Q: Which surface of the target does the binder cover? The target is type II pantothenate kinase from Staphylococcus aureus, and the binder is a nanobody.

Target sequence: MKVGIDAGGTLIKIVQEQDNQRTFKTELTKNIDQVVEWLNQQQIEKLCLTGGNAGVIAENINIPAQIFVEFDAASQGLGILLKEQGHDLADYIFANVGTGTSLHYFDGQSQRRVGGIGTGGGMIQGLGYLLSQITDYKQLTDMAQHGDRNTIDLKVRHIYKDTEPPIPGDLTAANFGHVLHHLDADFTPSNKLAAVIGVVGEVVTTMAITVAREFKTENIVYIGSSFHNNALLRKVVEDYTVLRGCKPYYVENGAFSGAIGALYLEK

Starting binder: EVQLVESGGGLVQPGGSLTLSCAASGFTFSLLNLAWYRQAPGKKRELVAFIFTDGRTVYMDSVKGRFTISRDNAKNSVYLQMNSLRAEDTAVYYCAAEYRTSISPSWGQGTLVTVSS

Computed backbone of the complex, before any changes:
């Protein structure tokens, strides 16, 4: 069995490869001793580590491990996942949509952080809680998938009515702005939560396309835990990216890019 | 227009059980998401439980494990089974329905549940 680990500050991400099959595991970094104990019980052929806590694991295991630079591992792993999922991209922006959103540029050789914004999964959960009192991520995202954003968001066509708008009528003119036309309404939780996901997706995408134009690439790779159980967010991001003339790519298991890359940096 | 009629409210002792029922009409029932809300005196109306058209459910933390929402599409009805009732569950309970294009839920008249020894 081959094991790659990205031992981060909050989460430890583990990839096991056996018989050409990958298994993915996440553990809280505070439980790192449990990860070490588990590793010492395994028949491990190859152990590759990255992340700020990789040294802690390496010092406490009974098998040899190699430690790789975090950005090299992440870059390698993302490239592997893209190719396996049918994409061979010369360059791209990638957006990691976690609690907030970080933006990175890959020039064909290496990646570097080129921006960020406080909008992401944290806003979905935080505003979602304030609007619905739902704390459970799966319940919150399930509720949102059934909502209609058009009852909450003001669209361009709502402003121009029967006249030809100067930009496409289905574009959002003001997130949550349609609420102002129905101040006495008791808006459904589904519609409110769908609109939260909408504003997050639109802001993230707007930042991603702006950075993509700055670095003269049309390719935008989206990763991050905020897409889990959230087809609505994926659709908002995809539609907006395409509308703005860029190409969206979603990477399944992109959060494990560092763990995967660590395995493949070692020959 | 969706019409909702609740029934089953009443007085029950702490630790007891009660089943609320809501009959819906005026819309295709299988296309409705359905919910129970409650409002205690002097408090705002709050979601209790929600059931989607496909049968998936959402529960507020205060009722999870004690309350069960269910739907019967053949009878155009939604139910709330309330077990292990506590004094803080005392409220007027409202049946609610929403469909994709509705701005607001459609509301029933409410049924009073009193949990008292």
């Amino acid at each position: 069995m081959k094991v790659g680990i990205d031992a981060g500050g909050t989460l430890i991400k583990i990839v096991q490869e056996q018989d050409n099959q990958r298994t993915f595991k996440t553990e809280l970094t505070k439980n790192i001793d449990q990860v070490v104990e588990w590793l010492n019980q395994q028949q491990i052929e190859k152990l590759c580590l990255t992340g700020g806590n990789a040294g802690v694991i390496a010092e406490n295991i009974n098998i040899p491990a190699q430690i790789f630079v975090e950005f090299d591992a992440a870059s390698q792993g993302l490239g592997i996942l893209l190719k396996e999922q049918g994409h061979d991209l010369a360059d791209y922006i990638f957006a990691n949509v976690g609690t907030g959103t970080s933006l990175h540029y890959f020039d064909g050789q290496s990646q570097r952080r080129v921006g960020g914004i406080g909008t992401g999964g944290g806003m979905i959960q935080g505003l979602g809680y304030l609007l619905s009192q739902i704390t459970d991520y799966k319940q919150l995202t399930d509720m949102a998938q059934h909502g209609d954003r058009n009852t909450i968001d003001l669209k361009v066509r709502h402003i121009y009515k029967d006249t030809e708008p100067p930009i496409p009528g289905d574009l959002t003119a003001a997130n949550f702005g349609h609420v102002l036309h129905h101040l006495d309404a008791d808006f459904t939780p589904s519609n409110k939560l769908a609109a939260v996901i909408g504003v997050v997706g639109e802001v993230v995408t707007t930042m991603a396309i702006t950075v993509a134009r700055e670095f003269k690439t049309e390719n935008i790779v989206y990763i991050g835990s905020s897409f889990h159980n959230n087809a609505l967010l994926r659709k908002v991001v995809e539609d907006y990216t395409v509308l703005r003339g860029c190409k969206p790519y979603y990477v399944e298991n992109g959060a494990f890019s560092g763990a995967i890359g660590a395995l493949y940096l070692e020959k | 227009e969706v019409q909702l009629v609740e029934s089953g409210g009443g007085l029950v002792q702490p630790g007891g059980s009660l089943t609320l029922s809501c009959a819906a009409s005026g819309f295709t029932f299988s296309l409705l998401n359905l919910a129970w809300y409650r409002q205690a005196p002097g408090k705002k109306r709050e979601l209790v439980a929600f059931i989607f058209t496909d049968g998936r459910t959402v529960y507020m933390d205060s009722v999870k494990g004690r309350f069960t929402i269910s739907r019967d599409n053949a009878k155009n009805s939604v139910y709330l089974q309330m077990n292990s009732l506590r004094a803080e569950d005392t409220a007027v309970y409202y049946c609610a329905a929403e469909y994709r294009t509705s701005i607001s839920p459609s509301w029933g008249q409410g049924t009073l549940v009193t949990v008292s020894s």

A: It covers a patch of helices and loops formed by two stretches of the target, Ser132 to Thr151 and His182 to Asn191. The binder's CDR2 and nearby framework face the first stretch, while CDR3 lies mostly along the second. Numbering is sequential along each chain and follows no antibody scheme. The structures and binding effects described here, however plausible, are computed predictions rather than measurements.

Q: How would you characterise the outcome of R56K?

A: Greatly improved binding is predicted. In CDR2, Arg56 forms a salt bridge with target Asp142 and a hydrogen bond to target His146. Lysine keeps the salt bridge, and the histidine bonds to binder Asp54 instead, although a backbone hydrogen bond between binder Ile103 and target Thr188 is lost. A compact amine may fit beside Asp142 more comfortably than arginine's broad guanidinium group. This variant becomes the working design.

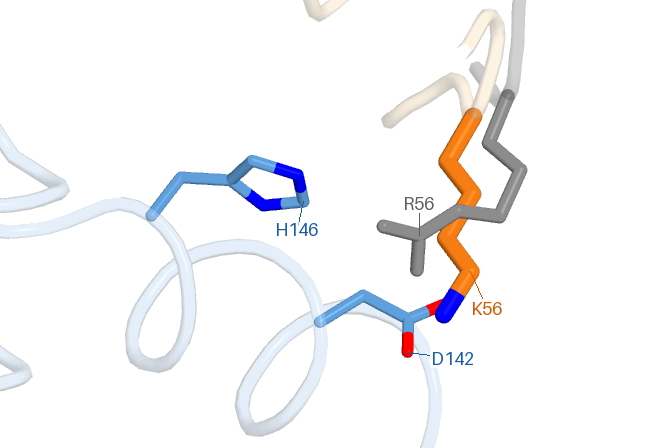
R56K is shown with the old side chain in gray, the new one in orange, and target Asp142 and His146 in blue. The close-ups each come from a single predicted structure, whose polar contacts are dashed; a bond that most other predictions lack is treated as absent in the text.

Q: What's the effect of E98Q?

A: Negative, by the prediction. Glu98 in CDR3 rests against target Thr188 and hydrogen-bonds to Ser190. Glutamine stays against Thr188 and moves its hydrogen bond there. Elsewhere, binder Asp54 and Lys56 meet target His146, while binder Val58 leaves target Ile134. A charged carboxylate may be the better partner for the serine hydroxyl, so Glu98 stays.

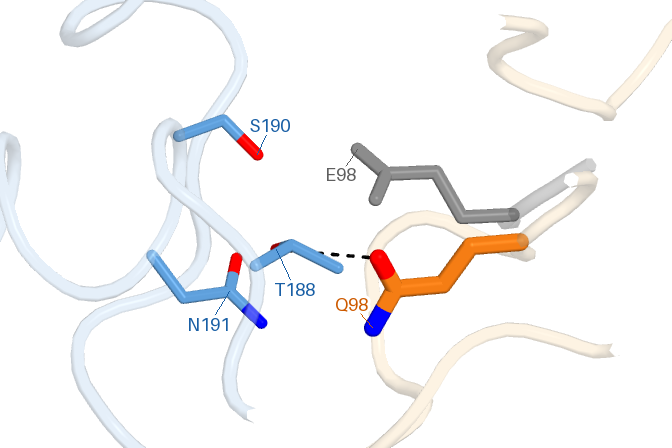
E98Q is shown with target Thr188, Ser190 and Asn191.

Q: Does F52H make the binder bind better?

A: No, it is predicted to bind far worse. Phe52 in CDR2 lies against target Met143 and His146. The histidine variant cannot be placed reliably on the target, so its contacts are unknown, but a polar ring is plausibly a poor cover for methionine. The mutation is dropped.

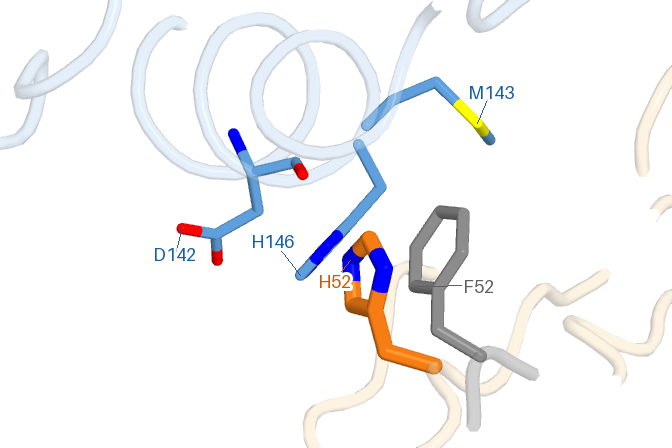
F52H is shown with target Asp142, Met143 and His146.

Q: Evaluate F52L together with V58I: better, worse or equivalent?

A: A better binder, as modelled. Leu52 keeps the phenylalanine's contacts with target Met143 and His146 and adds Asp142. Ile58, also in CDR2, touches the same target residues as valine: Ile134, Gln139 and Met143. Around them, binder Asn33 meets target His146, binder Thr53 hydrogen-bonds to that histidine, and binder Phe50 reaches target Pro189. Binder Asp61 loses its hydrogen bond to target Thr135. The new aliphatic pair may let the loop settle more snugly, but neither mutation can be credited alone. Both join the working design.

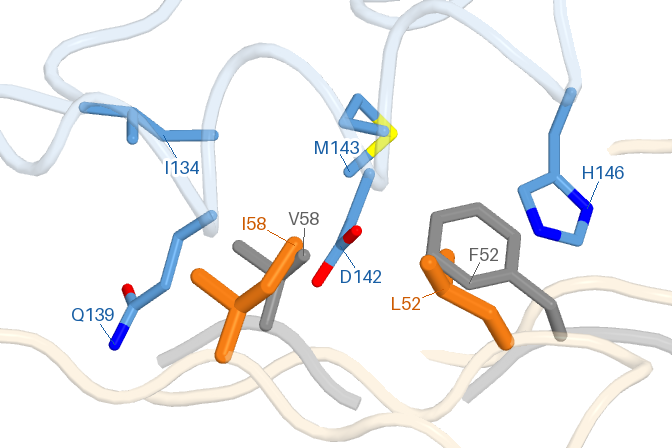
F52L and V58I are shown with target Ile134, Gln139, Asp142, Met143 and His146.

Q: What outcome does K56R have in this setting?

A: Severely impaired binding is expected. Like lysine, arginine lies against target Asp142 and forms the salt bridge. It also regains its hydrogen bond to target His146, but its positive charge comes close to target Lys138, and binder Asn33 loses touch with the histidine. Repulsion may contribute here. Lysine is now favored over arginine in two backgrounds, despite arginine's extra hydrogen bond, and it stays.

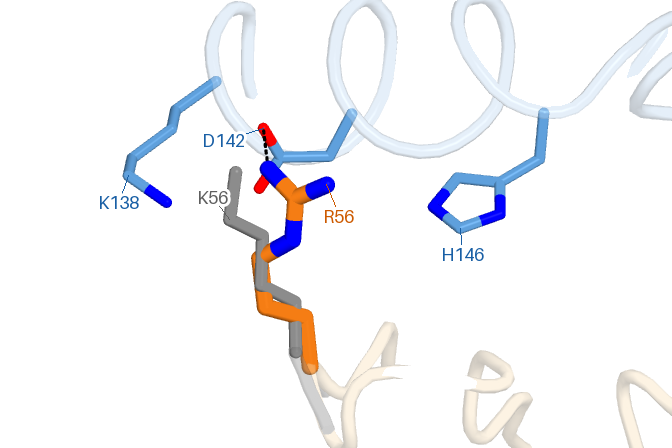
K56R is shown with target Lys138, Asp142 and His146.

Q: What does I103M do to binding?

A: Neutral is the prediction. In the working design, Ile103 in CDR3 sits against target Thr151 and Phe187, with a backbone hydrogen bond to Thr188. Methionine keeps both side-chain contacts, adds target His182 and Ala185, and shifts the backbone bond to Phe187. Meanwhile, binder Ser104 and Pro105 no longer press against target Asp186, nor binder Asn33 against His146. The gains and losses may cancel, and Ile103 is retained.

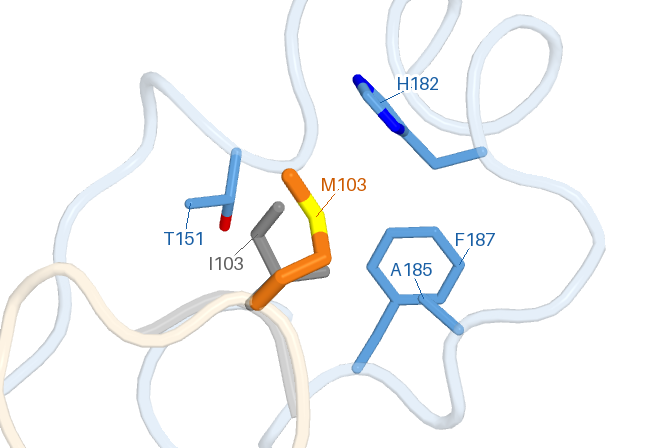
I103M is shown with target Thr151, His182, Ala185 and Phe187.

Q: Does binding go up with I58Y?

A: No, computed binding falls sharply. Tyrosine keeps the contacts with target Ile134 and Gln139 and hydrogen-bonds to the backbone of Gln133. It gives up isoleucine's contact with target Met143, and binder Phe50 parts from target Pro189. The large ring may be too bulky for this spot, disturbing the fit nearby. The working design keeps Ile58.

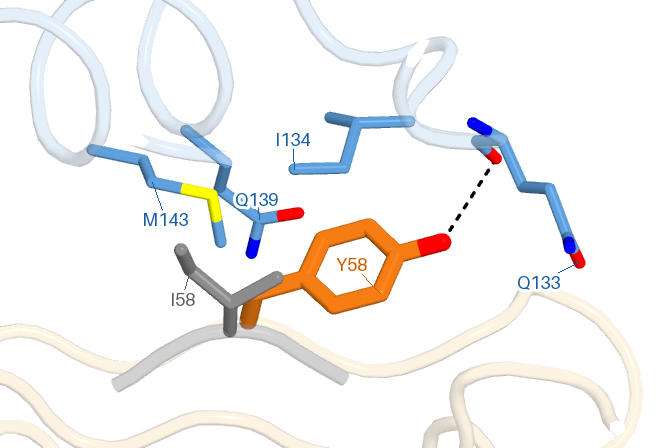
I58Y is shown with target Gln133, Ile134, Gln139 and Met143.

Q: Is the R100V variant better, worse or equivalent?

A: A far worse binder, according to the prediction. Arg100 in CDR3 donates a hydrogen bond to the backbone of target Gly147. Valine is short, has no side-chain donor, and only grazes target Asp148 and Asn191. Binder Asn33 also loses its contact with target His146. This target loop seems to call for a long polar side chain, and Arg100 stays.

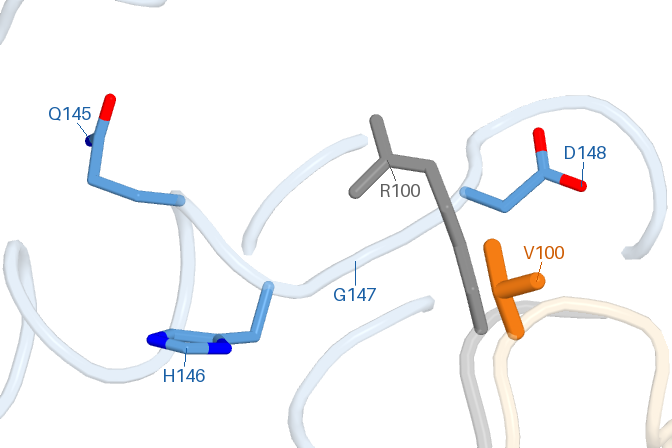
R100V is shown with target Gln145, His146, Gly147 and Asp148.

Q: Characterise the outcome of L52K.

A: Predicted binding is heavily impaired. Leu52 nestles against target Asp142, Met143 and His146, whereas the lysine variant has no trustworthy bound arrangement from which to read contacts. Lysine could in principle pair with the aspartate, but burying a charge against methionine probably costs more. Together with the histidine result, this suggests that position 52 needs a nonpolar side chain. Leucine remains.

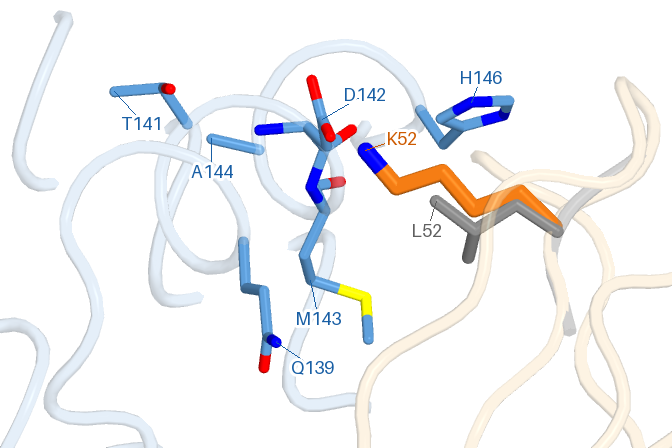
L52K is laid onto the earlier design's pose, among target residues including Asp142, Met143 and His146.

Q: What's the effect of T57N, briefly?

A: Neutral, as computed. Threonine at this CDR2 position only brushes target Gln139, and asparagine does the same, with no contacts changing elsewhere. The side chain appears to contribute little, even though both its neighbours engage the target. The working design is unchanged.

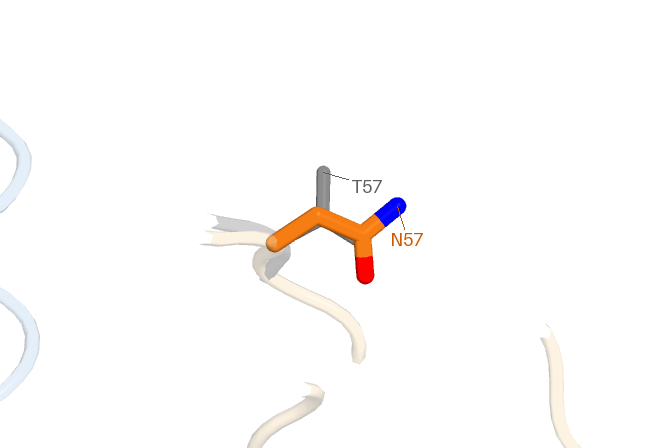
T57N is shown with no target residue close enough to be drawn.

Q: Does R100G make it bind better?

A: No, it is expected to bind worse. Glycine cannot supply arginine's hydrogen bond to the backbone of target Gly147 and makes only a glancing contact with Asp148. Binder Pro105 also comes away from target Asp186. Both replacements at position 100 lose the same bond, which supports its importance, though the contacts don't clearly explain why valine fares worse. Arg100 is kept.

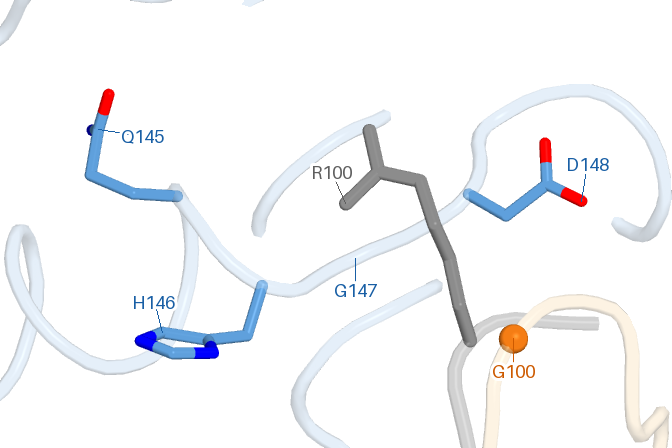
R100G is shown with target Gln145, His146, Gly147 and Asp148.

Q: Evaluate P105L: better binder, worse binder or equivalent?

A: Better, in the predictions. Pro105 in CDR3 leans on target Asp186 and Thr188. Leucine keeps the Thr188 contact, extends to target Pro189, and forms a backbone-to-backbone hydrogen bond with Asp186, while binder Asn33 leaves target His146. Proline has no backbone NH to donate, so this step may help both by supplying one and by adding nonpolar reach. Leu105 enters the working design.

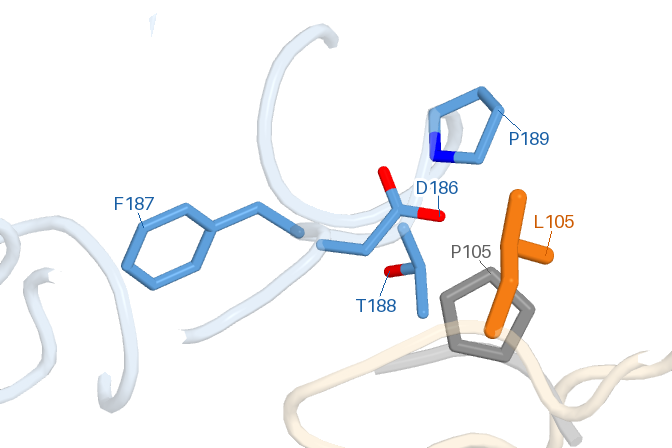
P105L is shown with target Asp186, Phe187, Thr188 and Pro189.

Q: How would you describe the outcome of S104A?

A: Modelled binding is essentially unchanged. Ser104 in CDR3 touches target Asp186 and hydrogen-bonds to its backbone. Alanine preserves the contact without the bond. That bond may be worth little because water can serve the same groups about as well. The mutation is not carried forward.

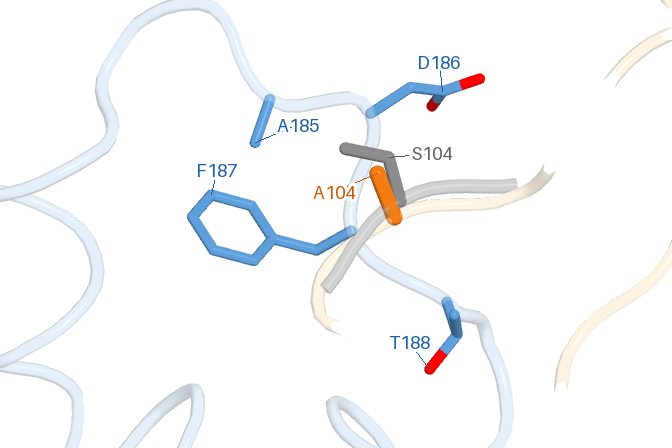
S104A is shown with target Ala185, Asp186, Phe187 and Thr188.

Q: And the effect of I58A?

A: Neutral, by the prediction. Alanine still meets target Ile134 and Gln139 but falls short of Met143. Binder Thr53 loses its hydrogen bond to target His146, and binder Met60 leaves Ile134. In exchange, binder Leu47 touches target Ser132, the backbone of binder Tyr59 bonds to Gln139, and binder Asp61 bonds to target Thr135. These adjustments may compensate for the smaller side chain. Since alanine also loses Met143, that loss alone is unlikely to explain the tyrosine result, and bulk remains the likelier cause. Ile58 stays.

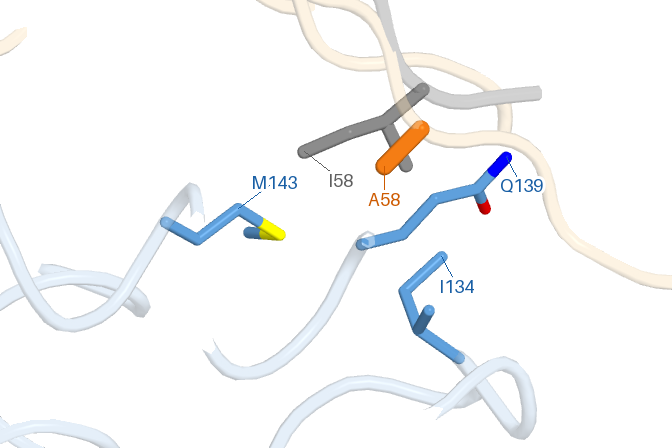
I58A is shown with target Ile134, Gln139 and Met143.

Q: Which design comes out best overall?

A: The one carrying F52L, R56K, V58I and P105L. It is predicted to bind far better than the starting design, and its interface is modelled with confidence.

Its sequence is: EVQLVESGGGLVQPGGSLTLSCAASGFTFSLLNLAWYRQAPGKKRELVAFILTDGKTIYMDSVKGRFTISRDNAKNSVYLQMNSLRAEDTAVYYCAAEYRTSISLSWGQGTLVTVSS

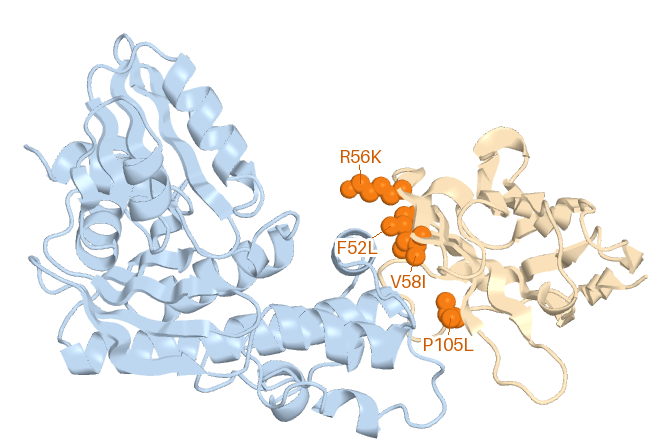
The whole final complex is shown with the target in pale blue, the binder in pale orange, and the side chains that differ from the start as orange spheres.

Q: What does this target want from a binder?

A: In CDR2, the predictions favor a nonpolar residue at position 52 against target Met143 and His146, and lysine at 56 to pair with target Asp142. Position 58 suits a small or medium aliphatic side chain near target Ile134 and Gln139. Leu52 works with either isoleucine or alanine there.

In CDR3, they favor glutamate at 98 for target Ser190, arginine at 100 to reach the backbone of target Gly147, and leucine at 105, which bonds to the backbone of target Asp186 while covering Thr188 and Pro189. Position 103 accepts either isoleucine or methionine against target Thr151 and Phe187, and the modest mutations at binder positions 57 and 104 make little difference.

In the binder, the predictions argue against histidine or lysine at 52, arginine at 56, a bulky ring such as tyrosine at 58, glutamine at 98, and short residues at 100 that cannot donate a side-chain hydrogen bond.